Designing an antibody Fv against a DUF4176 domain-containing protein

The target is a DUF4176 domain-containing protein from Erysipelotrichales, with this sequence: MLKEGTMVYFLMNGYVMSGQIMNVEGNEKEYTFSIEGYSGCEGPHVIYSNQIHYTVFLSQQEAEKYKDNPQMYLAAYC

The starting Fv follows, with each chain numbered sequentially, heavy and light residues prefixed H: and L:, and target residues left unprefixed: VH: EVQLQQSGPELVKPGASVKMSCKASGYTSDIYRMNWVKQSHGKSLEWIGRIENIDDDTFYNQKFKGKATLTVDKSSRTAHMELRSLTSADSALYFCVRADPPDGLAMQYWGQGTTVTVSS VL: DILLTQSPAILSVSPGERVSFSCRASQSVRKFLHWYQQRTNGSPRLVIKYASTLESGIPSRFSGSGSGTDFTLSINSVESEDIADYYCQQSLKTPFTFGGGTKLEIK

Backbone model:
Amino acid sequence: MLKEGTMVYFLMNGYVMSGQIMNVEGNEKEYTFSIEGYSGCEGPHVIYSNQIHYTVFLSQQEAEKYKDNPQMYLAAYC
Amino acid sequence: EVQLQQSGPELVKPGASVKMSCKASGYTSDIYRMNWVKQSHGKSLEWIGRIENIDDDTFYNQKFKGKATLTVDKSSRTAHMELRSLTSADSALYFCVRADPPDGLAMQYWGQGTTVTVSS
Amino acid sequence: DILLTQSPAILSVSPGERVSFSCRASQSVRKFLHWYQQRTNGSPRLVIKYASTLESGIPSRFSGSGSGTDFTLSINSVESEDIADYYCQQSLKTPFTFGGGTKLEIK
């Protein structure tokens, strides 16, 4: 389970973005969170822990692999 | 393209355990999720669980907790599922299903299935 | 658990007809819904991912739509090779769940 304040990385229009996670809810295996300053959807964007490594990444290097793939952009899954 | 080859059919007695394998070949990602799915005779599909290769973390359907154990051997590119304390209700077709980025929340690559038959 | 209800159980159509498969979720799964084709004696095969994205290698006569709780798979001109069972599956929340399937038959 990622802790609040953990830096995560995501893609927007071919750019790697970063932000700290907040509003962590759930349990060790399955939880939700939001990213500080990210509102790619109307209202608070709720991110599911299943999205880690697929639209939300744990390093800039990991995110860079997919910057030309719009399916990996976080806003695609609102 | 990833191809998944599952181990052969198993005919076993009630109370026994089986361990089946799922070997990946072909072009593959270094990050993936291996799911296991049970298909009961005639139709219904049930997700058993998944294992994430990056950290060996496991997620189980509560119905299969204690029944199934998922492991991965990265060096051989082989995933395993062990089913214990078998009963006739465990007789089914079992698939391994792999998901790689960017499609990691879908079930993209399916093995051919392993038939388990528990004798009465 | 999120229940997926597929209707009807059987679709029977003539070659060349348009057909639509329905999947309804008991709660929102956003766009985390996928469609699979399973031919007799075959393994399931991913057809549509993330509600509406066509999987590579799948004919363009297949399409998907929907978000939230109501989803549709369509084949705009059915061919004999499309005879199969079709399943929806959600991946928003564990346990992942499948619909009960819809069988496609050709008259």
């Amino acid at each position: 389970m990622l802790k609040e304040g953990t830096m995560v990385y995501f893609l927007m229009n071919g750019y790697v973005m970063s932000g700290q996670i907040m509003n962590v809810e759930g349990n060790e295996k399955e939880y939700t969170f939001s990213i500080e300053g990210y509102s790619g959807c109307e209202g608070p964007h709720v991110i599911y822990s299943n999205q880690i490594h697929y639209t939300v990444f744990l390093s800039q290097q990991e995110a860079e692999k997919y910057k030309d793939n719009p399916q990996m952009y976080l806003a695609a899954y609102c | 393209e990833v191809q998944l080859q599952q181990s052969g059919p198993e005919l076993v007695k009630p109370g026994a355990s089986v361990k089946m394998s799922c070997k990946a070949s072909g072009y593959t990602s270094d990050i993936y999720r291996m799911n296991w799915v049970k298909q009961s005779h005639g139709k219904s599909l049930e997700w058993i669980g998944r294992i994430e290769n990056i950290d060996d973390d496991t997620f189980y359907n509560q119905k299969f907790k204690g029944k199934a154990t998922l492991t991965v051997d990265k060096s051989s590119r082989t995933a395993h599922m062990e089913l214990r304390s078998l009963t006739s209700a465990d007789s089914a077709l079992y698939f391994c299903v792999r998901a790689d980025p960017p499609d990691g929340l879908a079930m993209q690559y399916w093995g051919q299935g392993t038939t388990v038959t528990v004798s009465s | 658990d999120i229940l997926l209800t597929q209707s009807p159980a059987i679709l029977s159509v003539s070659p060349g007809e348009r057909v639509s498969f329905s999947c309804r979720a008991s709660q929102s799964v956003r766009k985390f819904l996928h469609w699979y084709q399973q031919r007799t004696n075959g393994s399931p095969r991913l057809v549509i991912k993330y509600a509406s994205t066509l999987e590579s290698g799948i004919p363009s006569r297949f399409s998907g739509s929907g978000s939230g709780t109501d989803f549709t798979l369509s084949i705009n001109s059915v061919e004999s090779e499309d005879i199969a069972d079709y399943y929806c599956q959600q991946s928003l929340k564990t346990p992942f769940t499948f619909g009960g399937g819809t069988k496609l038959e050709i008259k």

All structures and binding effects here are computational predictions, not experimental measurements.

What does H:Pro102→Phe/L:Phe32→Asn do to the starting design? The proline rests against Asn69 and Met72, and the phenylalanine against Gln51 and Tyr77. The modelled interface deteriorates sharply, and the mutant cannot be placed reliably on the target. Loosening the heavy-chain loop or removing a light-chain ring could be responsible, but the two are not tested separately.

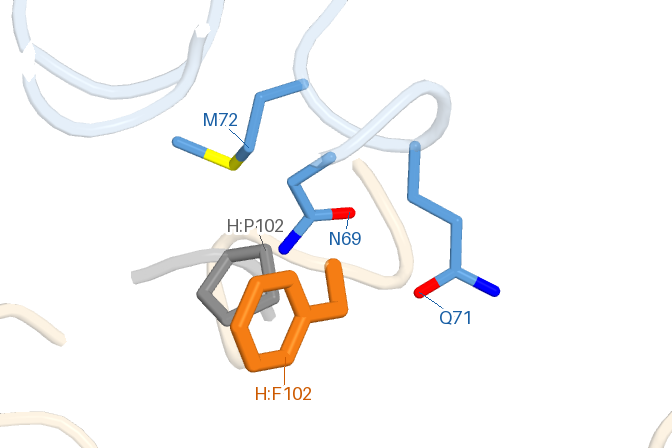
H:Pro102→Phe near Asn69, Gln71 and Met72, with the old side chain gray, the new one orange and target residues blue. Dashes in these pictures mark polar contacts in a single prediction; the text counts only contacts that most of the models share.

What happens when the charge is reversed by H:Arg33→Glu? The arginine hydrogen-bonds to the backbone of Asn50 and lies against Tyr54. Predicted affinity decreases greatly, with no dependable pose. Glutamate cannot donate a hydrogen bond to a backbone carbonyl, which may explain the loss.

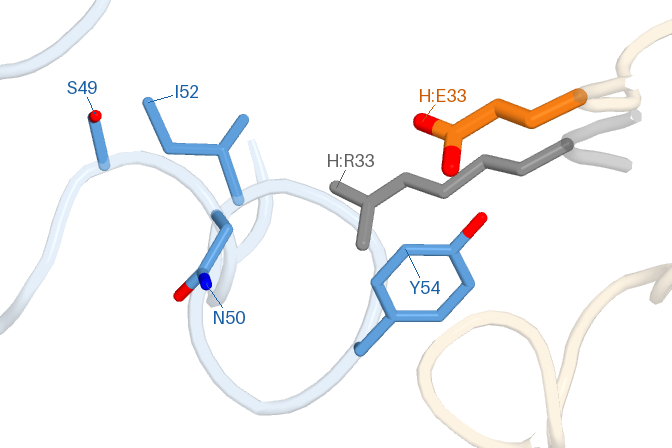
H:Arg33→Glu with Ser49, Asn50, Ile52 and Tyr54.

How does a larger ring fare in L:Tyr50→Trp? The tyrosine sits against Tyr77. Predicted affinity is essentially unchanged, so the change is not kept. Tryptophan makes the same contact, and L:Lys93 now meets Tyr48. Either aromatic ring seems to serve.

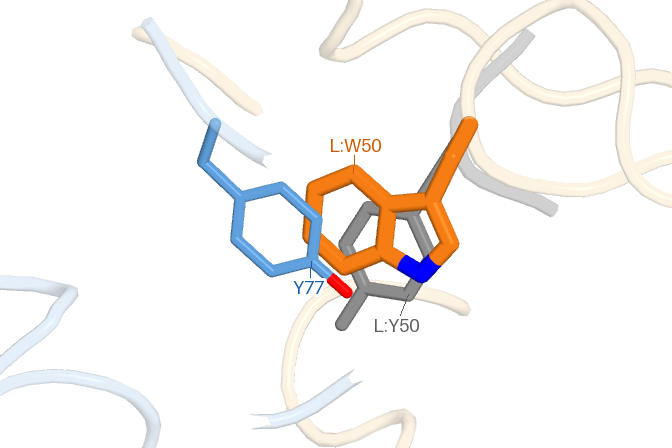
L:Tyr50→Trp beside Tyr77.

What comes of H:Phe59→Ile/L:Arg30→Lys? The phenylalanine lies along Lys29, while the arginine hydrogen-bonds to the backbones of Val46 and Tyr77 and touches Tyr48 and Cys78. This mutant is inferior by the score, and its pose is uncertain. Isoleucine lacks a flat face and lysine has fewer hydrogen-bonding groups than arginine, so either could be at fault.

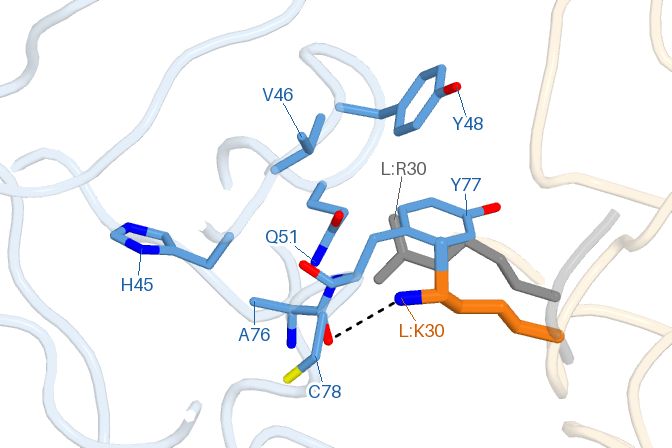
L:Arg30→Lys among Val46, Tyr48, Tyr77 and Cys78.

How does H:Phe59→Asp/L:Phe32→Tyr compare? The heavy-chain ring covers Lys29, and the light-chain ring touches Gln51 and Tyr77. The modelled interface deteriorates severely, leaving no trustworthy pose. Aspartate might pair with lysine but gives up the ring's packing, and tyrosine's hydroxyl may crowd its neighbors. Neither change can be blamed individually.

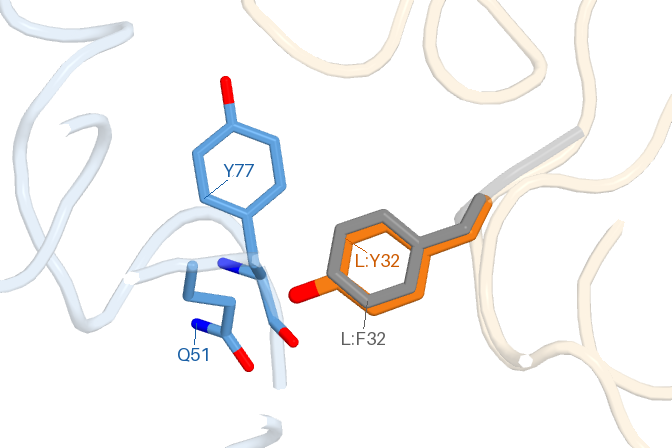
L:Phe32→Tyr with Gln51 and Tyr77, overlaid on the earlier design's pose.

What is the effect of L:Leu92→Asn? The leucine leans on Tyr48, and its backbone hydrogen-bonds to Asn50. Predicted affinity decreases, and the binder's position becomes unclear. Asparagine could still offer the backbone bond, so the likelier cost is the hydrophobic contact with Tyr48.

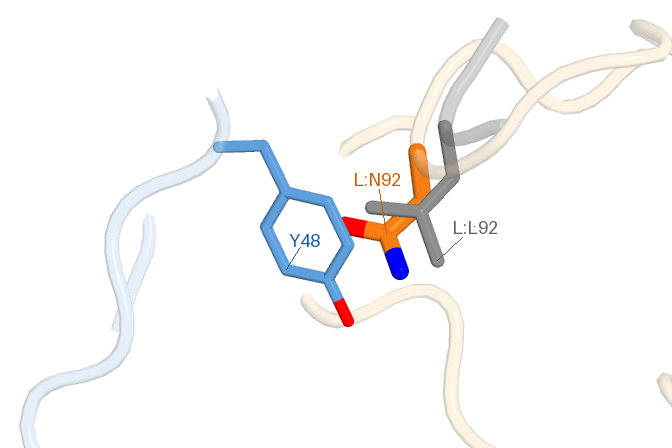
L:Leu92→Asn next to Tyr48.

How does a hydrophobic side chain do in H:Arg33→Leu? Again the change replaces the arginine that meets Tyr54 and the Asn50 backbone. The mutant is far inferior by the score and has no convincing pose. Leucine and glutamate both lack arginine's reach, positive charge and hydrogen-bond donors, suggesting that some of these matter here.

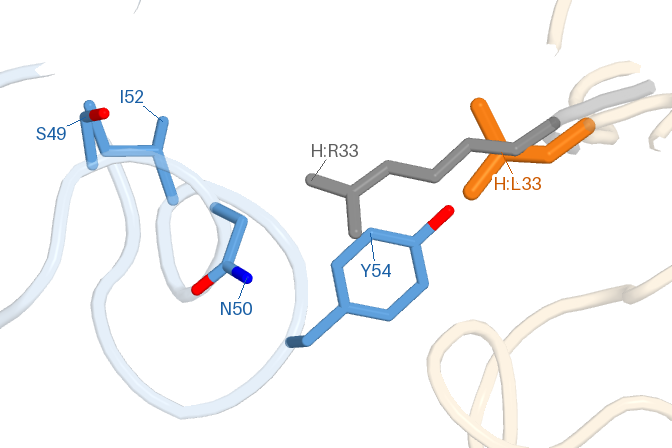
H:Arg33→Leu with Ser49, Asn50, Ile52 and Tyr54.

What about H:Arg33→Tyr/H:Arg50→Tyr? Both arginines hydrogen-bond to Asn50, and H:Arg33 also touches Tyr54. The modelled interface deteriorates, with no well-defined pose. Rigid rings probably cannot reproduce the arginines' bonding geometry, though the share of each change is unknown.

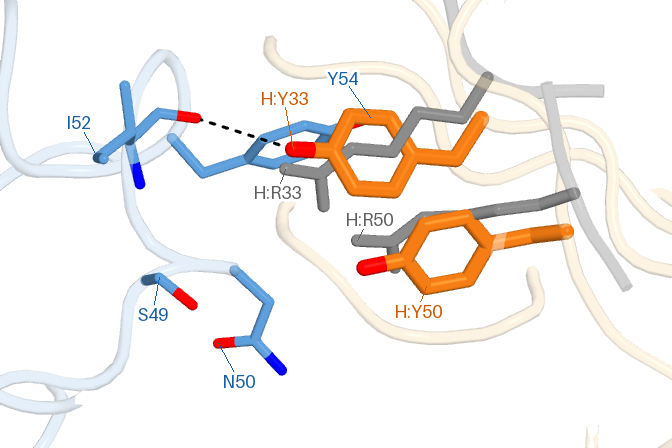
H:Arg33→Tyr/H:Arg50→Tyr around Ser49, Asn50, Ile52 and Tyr54.

What follows from adding a charge with H:Leu105→Arg? The leucine nestles against Asn50. Predicted affinity decreases steeply, and no reliable pose emerges. A long, charged side chain may be hard to fit at a spot that two arginines already approach.

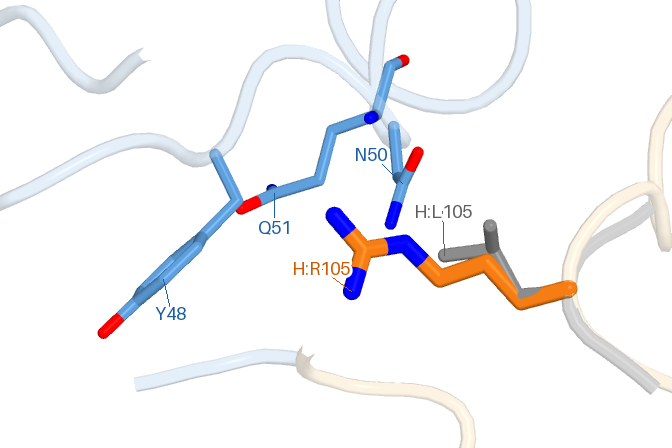
H:Leu105→Arg with Tyr48, Asn50 and Gln51, overlaid on the earlier design's pose.

How does the design respond to H:Asp57→Ser? The aspartate forms a salt bridge with Lys29. By the score the mutant is inferior, and its placement is doubtful. Neutral serine cannot form that bridge, which is the likely cost. The starting Fv remains the best design so far.

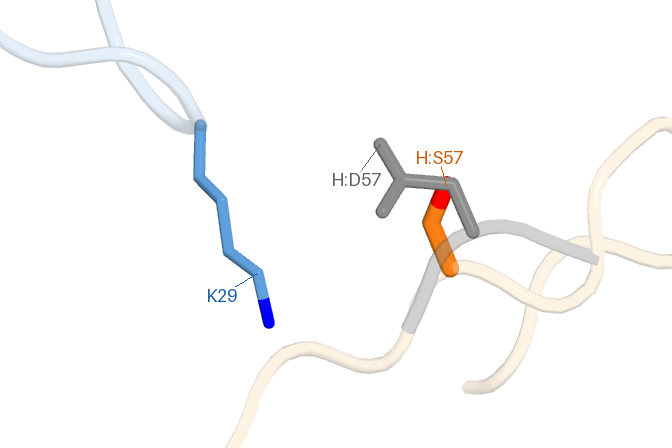
H:Asp57→Ser beside Lys29.

What does H:Ile31→Leu/L:Arg30→Asn bring? The isoleucine only grazes His53 and Glu62, whereas the arginine reaches Val46, Tyr48, Tyr77 and Cys78. The modelled interface improves greatly, making this the best design so far, and both changes are carried forward. Leucine settles against His53, and asparagine touches Tyr77 and hydrogen-bonds to its backbone. New contacts join L:Lys31 to Tyr77, L:Lys93 to Tyr48 and H:Pro102 to Gln71, while H:Ile54 leaves His53 and L:Thr94 loses its packing against Glu30. The binder may sit more snugly around His53 and Tyr77, but neither change can be credited alone.

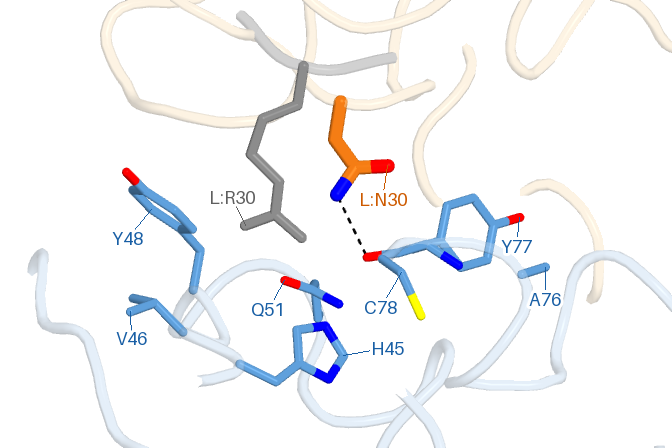
L:Arg30→Asn among Val46, Tyr48, Tyr77 and Cys78.

What does a ring do in H:Leu31→Tyr? The newly introduced leucine touches His53. Predicted affinity stays about level, and leucine is retained. Tyrosine contacts both His53 and Tyr54, and H:Asp30 gains a salt bridge with Lys65, so additional contacts do not necessarily make a better design.

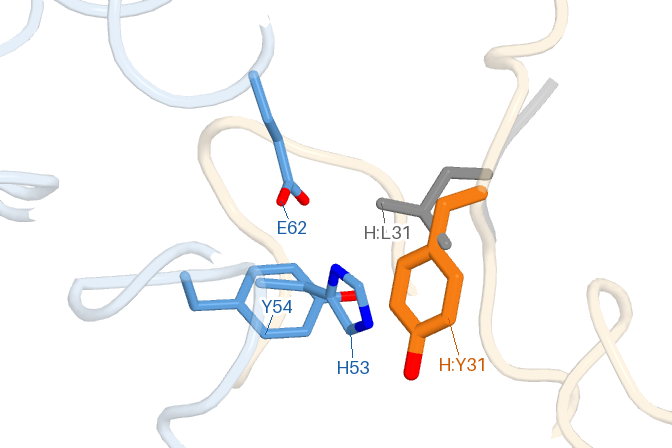
H:Leu31→Tyr with His53, Tyr54 and Glu62.

Next door, what is the result of H:Tyr32→Glu? This tyrosine only brushes Tyr54. Predicted affinity increases, and the mutant becomes the best design so far. Glutamate itself has no persistent target contact. H:Asp30 pairs with Lys65, but H:Arg33 loses its bond to the Asn50 backbone, H:Pro102 leaves Gln71 and L:Lys93 leaves Tyr48. The contacts do not explain the gain, since the same salt bridge appears in the previous mutant without benefit.

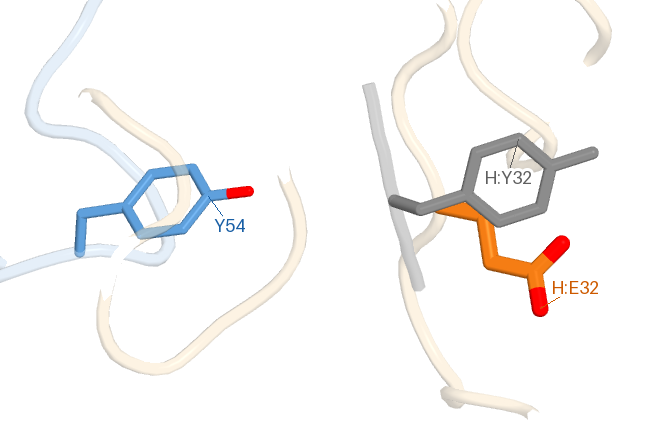
H:Tyr32→Glu near Tyr54.

What difference does a hydroxyl make in H:Phe59→Tyr? The phenylalanine lies along Lys29. The modelled interface is about as good as before, and phenylalanine stays. Tyrosine keeps the Lys29 contact, although L:Tyr50 loses touch with Tyr77. The shared ring probably does the work at this position.

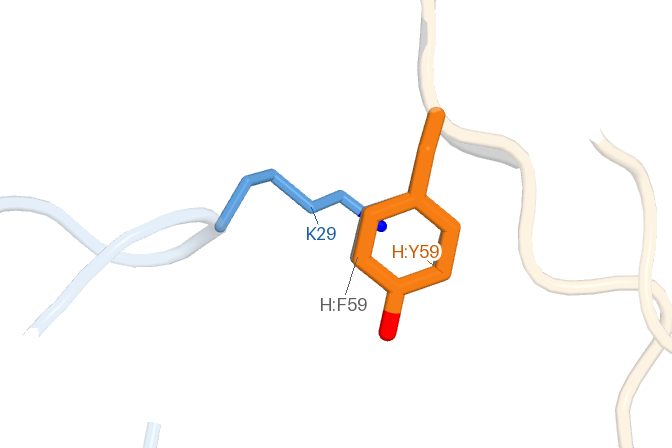
H:Phe59→Tyr beside Lys29.

How does H:Pro101→Arg turn out? In the starting design, this proline rests against Tyr54 and Tyr66. The mutant is superior by the score and takes over as the best design so far. Arginine forms a salt bridge with Glu62, hydrogen-bonds to Tyr66 and the His53 backbone, and lies against all three and Met72. H:Asp30 also bonds to Tyr66 and L:Lys93 returns to Tyr48, while H:Pro102 leaves Asn69. Arginine probably suits this site because its charged tip finds an acidic partner while its long stem packs against nearby side chains.

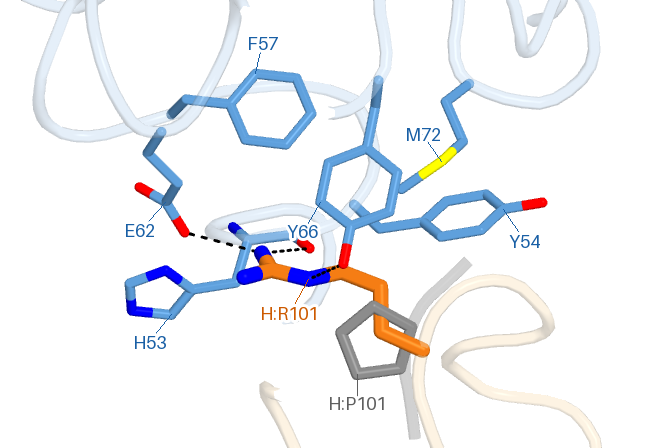
H:Pro101→Arg among His53, Tyr54, Glu62, Tyr66 and Met72.

What happens with L:Tyr50→Asp? The tyrosine now touches both Tyr54 and Tyr77. Predicted affinity decreases sharply, no credible pose is found, and the change is dropped. Given that tryptophan is tolerated in an earlier design, these target rings seem to prefer an aromatic partner to a small, charged one.

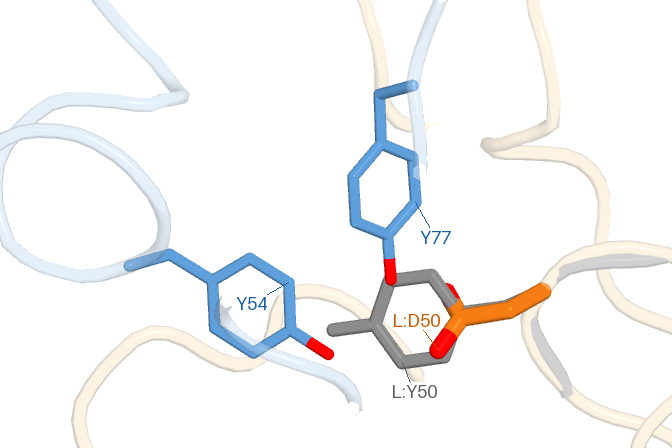
L:Tyr50→Asp with Tyr54 and Tyr77, overlaid on the earlier design's pose.

How does H:Thr58→Leu compare? The threonine hydrogen-bonds to Lys29 through its own backbone. The two designs are about equal by the score, so threonine stays. Leucine preserves the bond, presumably because the side chain takes no part in it.

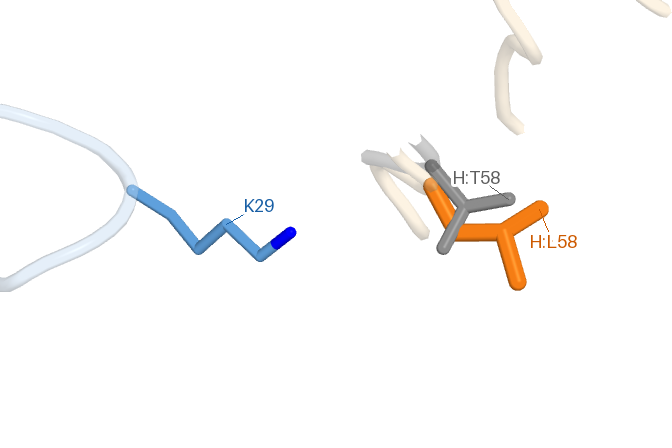
H:Thr58→Leu beside Lys29.

The best design overall carries H:Ile31→Leu/H:Tyr32→Glu/H:Pro101→Arg/L:Arg30→Asn. It is far superior to the start by the score, and its interface is predicted with confidence. Its sequence is: VH: EVQLQQSGPELVKPGASVKMSCKASGYTSDLERMNWVKQSHGKSLEWIGRIENIDDDTFYNQKFKGKATLTVDKSSRTAHMELRSLTSADSALYFCVRADRPDGLAMQYWGQGTTVTVSS VL: DILLTQSPAILSVSPGERVSFSCRASQSVNKFLHWYQQRTNGSPRLVIKYASTLESGIPSRFSGSGSGTDFTLSINSVESEDIADYYCQQSLKTPFTFGGGTKLEIK

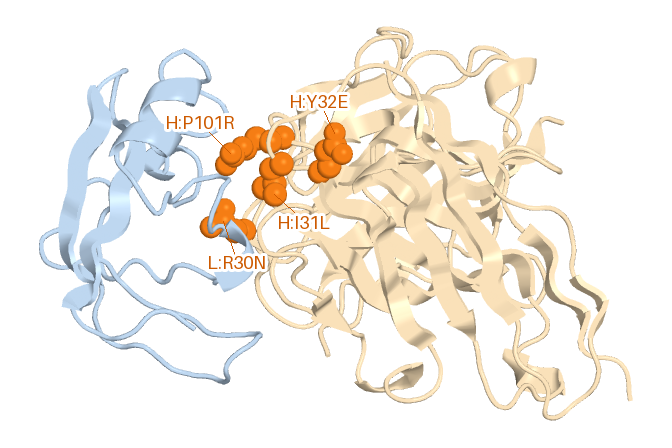
The whole final complex, with the target pale blue, the binder pale orange and side chains that differ from the start as orange spheres.

Around Asn50 and Ile52, the predictions favor arginine at H:33, which finally bonds to the Ile52 backbone, alongside H:Arg50 and an uncharged leucine at H:105. They favor another arginine at H:101 to reach Glu62, His53 and Tyr66, with H:Asp30 engaging Lys65 and Tyr66 nearby. At Lys29 they favor an acid at H:57 and an aromatic ring at H:59. The target's tyrosines are best served by rings at L:50 and L:32 for Tyr54 and Tyr77, and leucine at L:92 for Tyr48, though L:32 is only changed in pairs. Leucine at H:31 and asparagine at L:30 are favored together, and glutamate at H:32 for reasons that remain unclear.

The predictions argue against replacing H:Arg33, neutralizing H:Asp57, or putting the tested charged or small polar side chains in place of H:Leu105, L:Tyr50 or L:Leu92. Extra bulk at H:31, H:58 or L:50 is tolerated but brings no expected gain in affinity.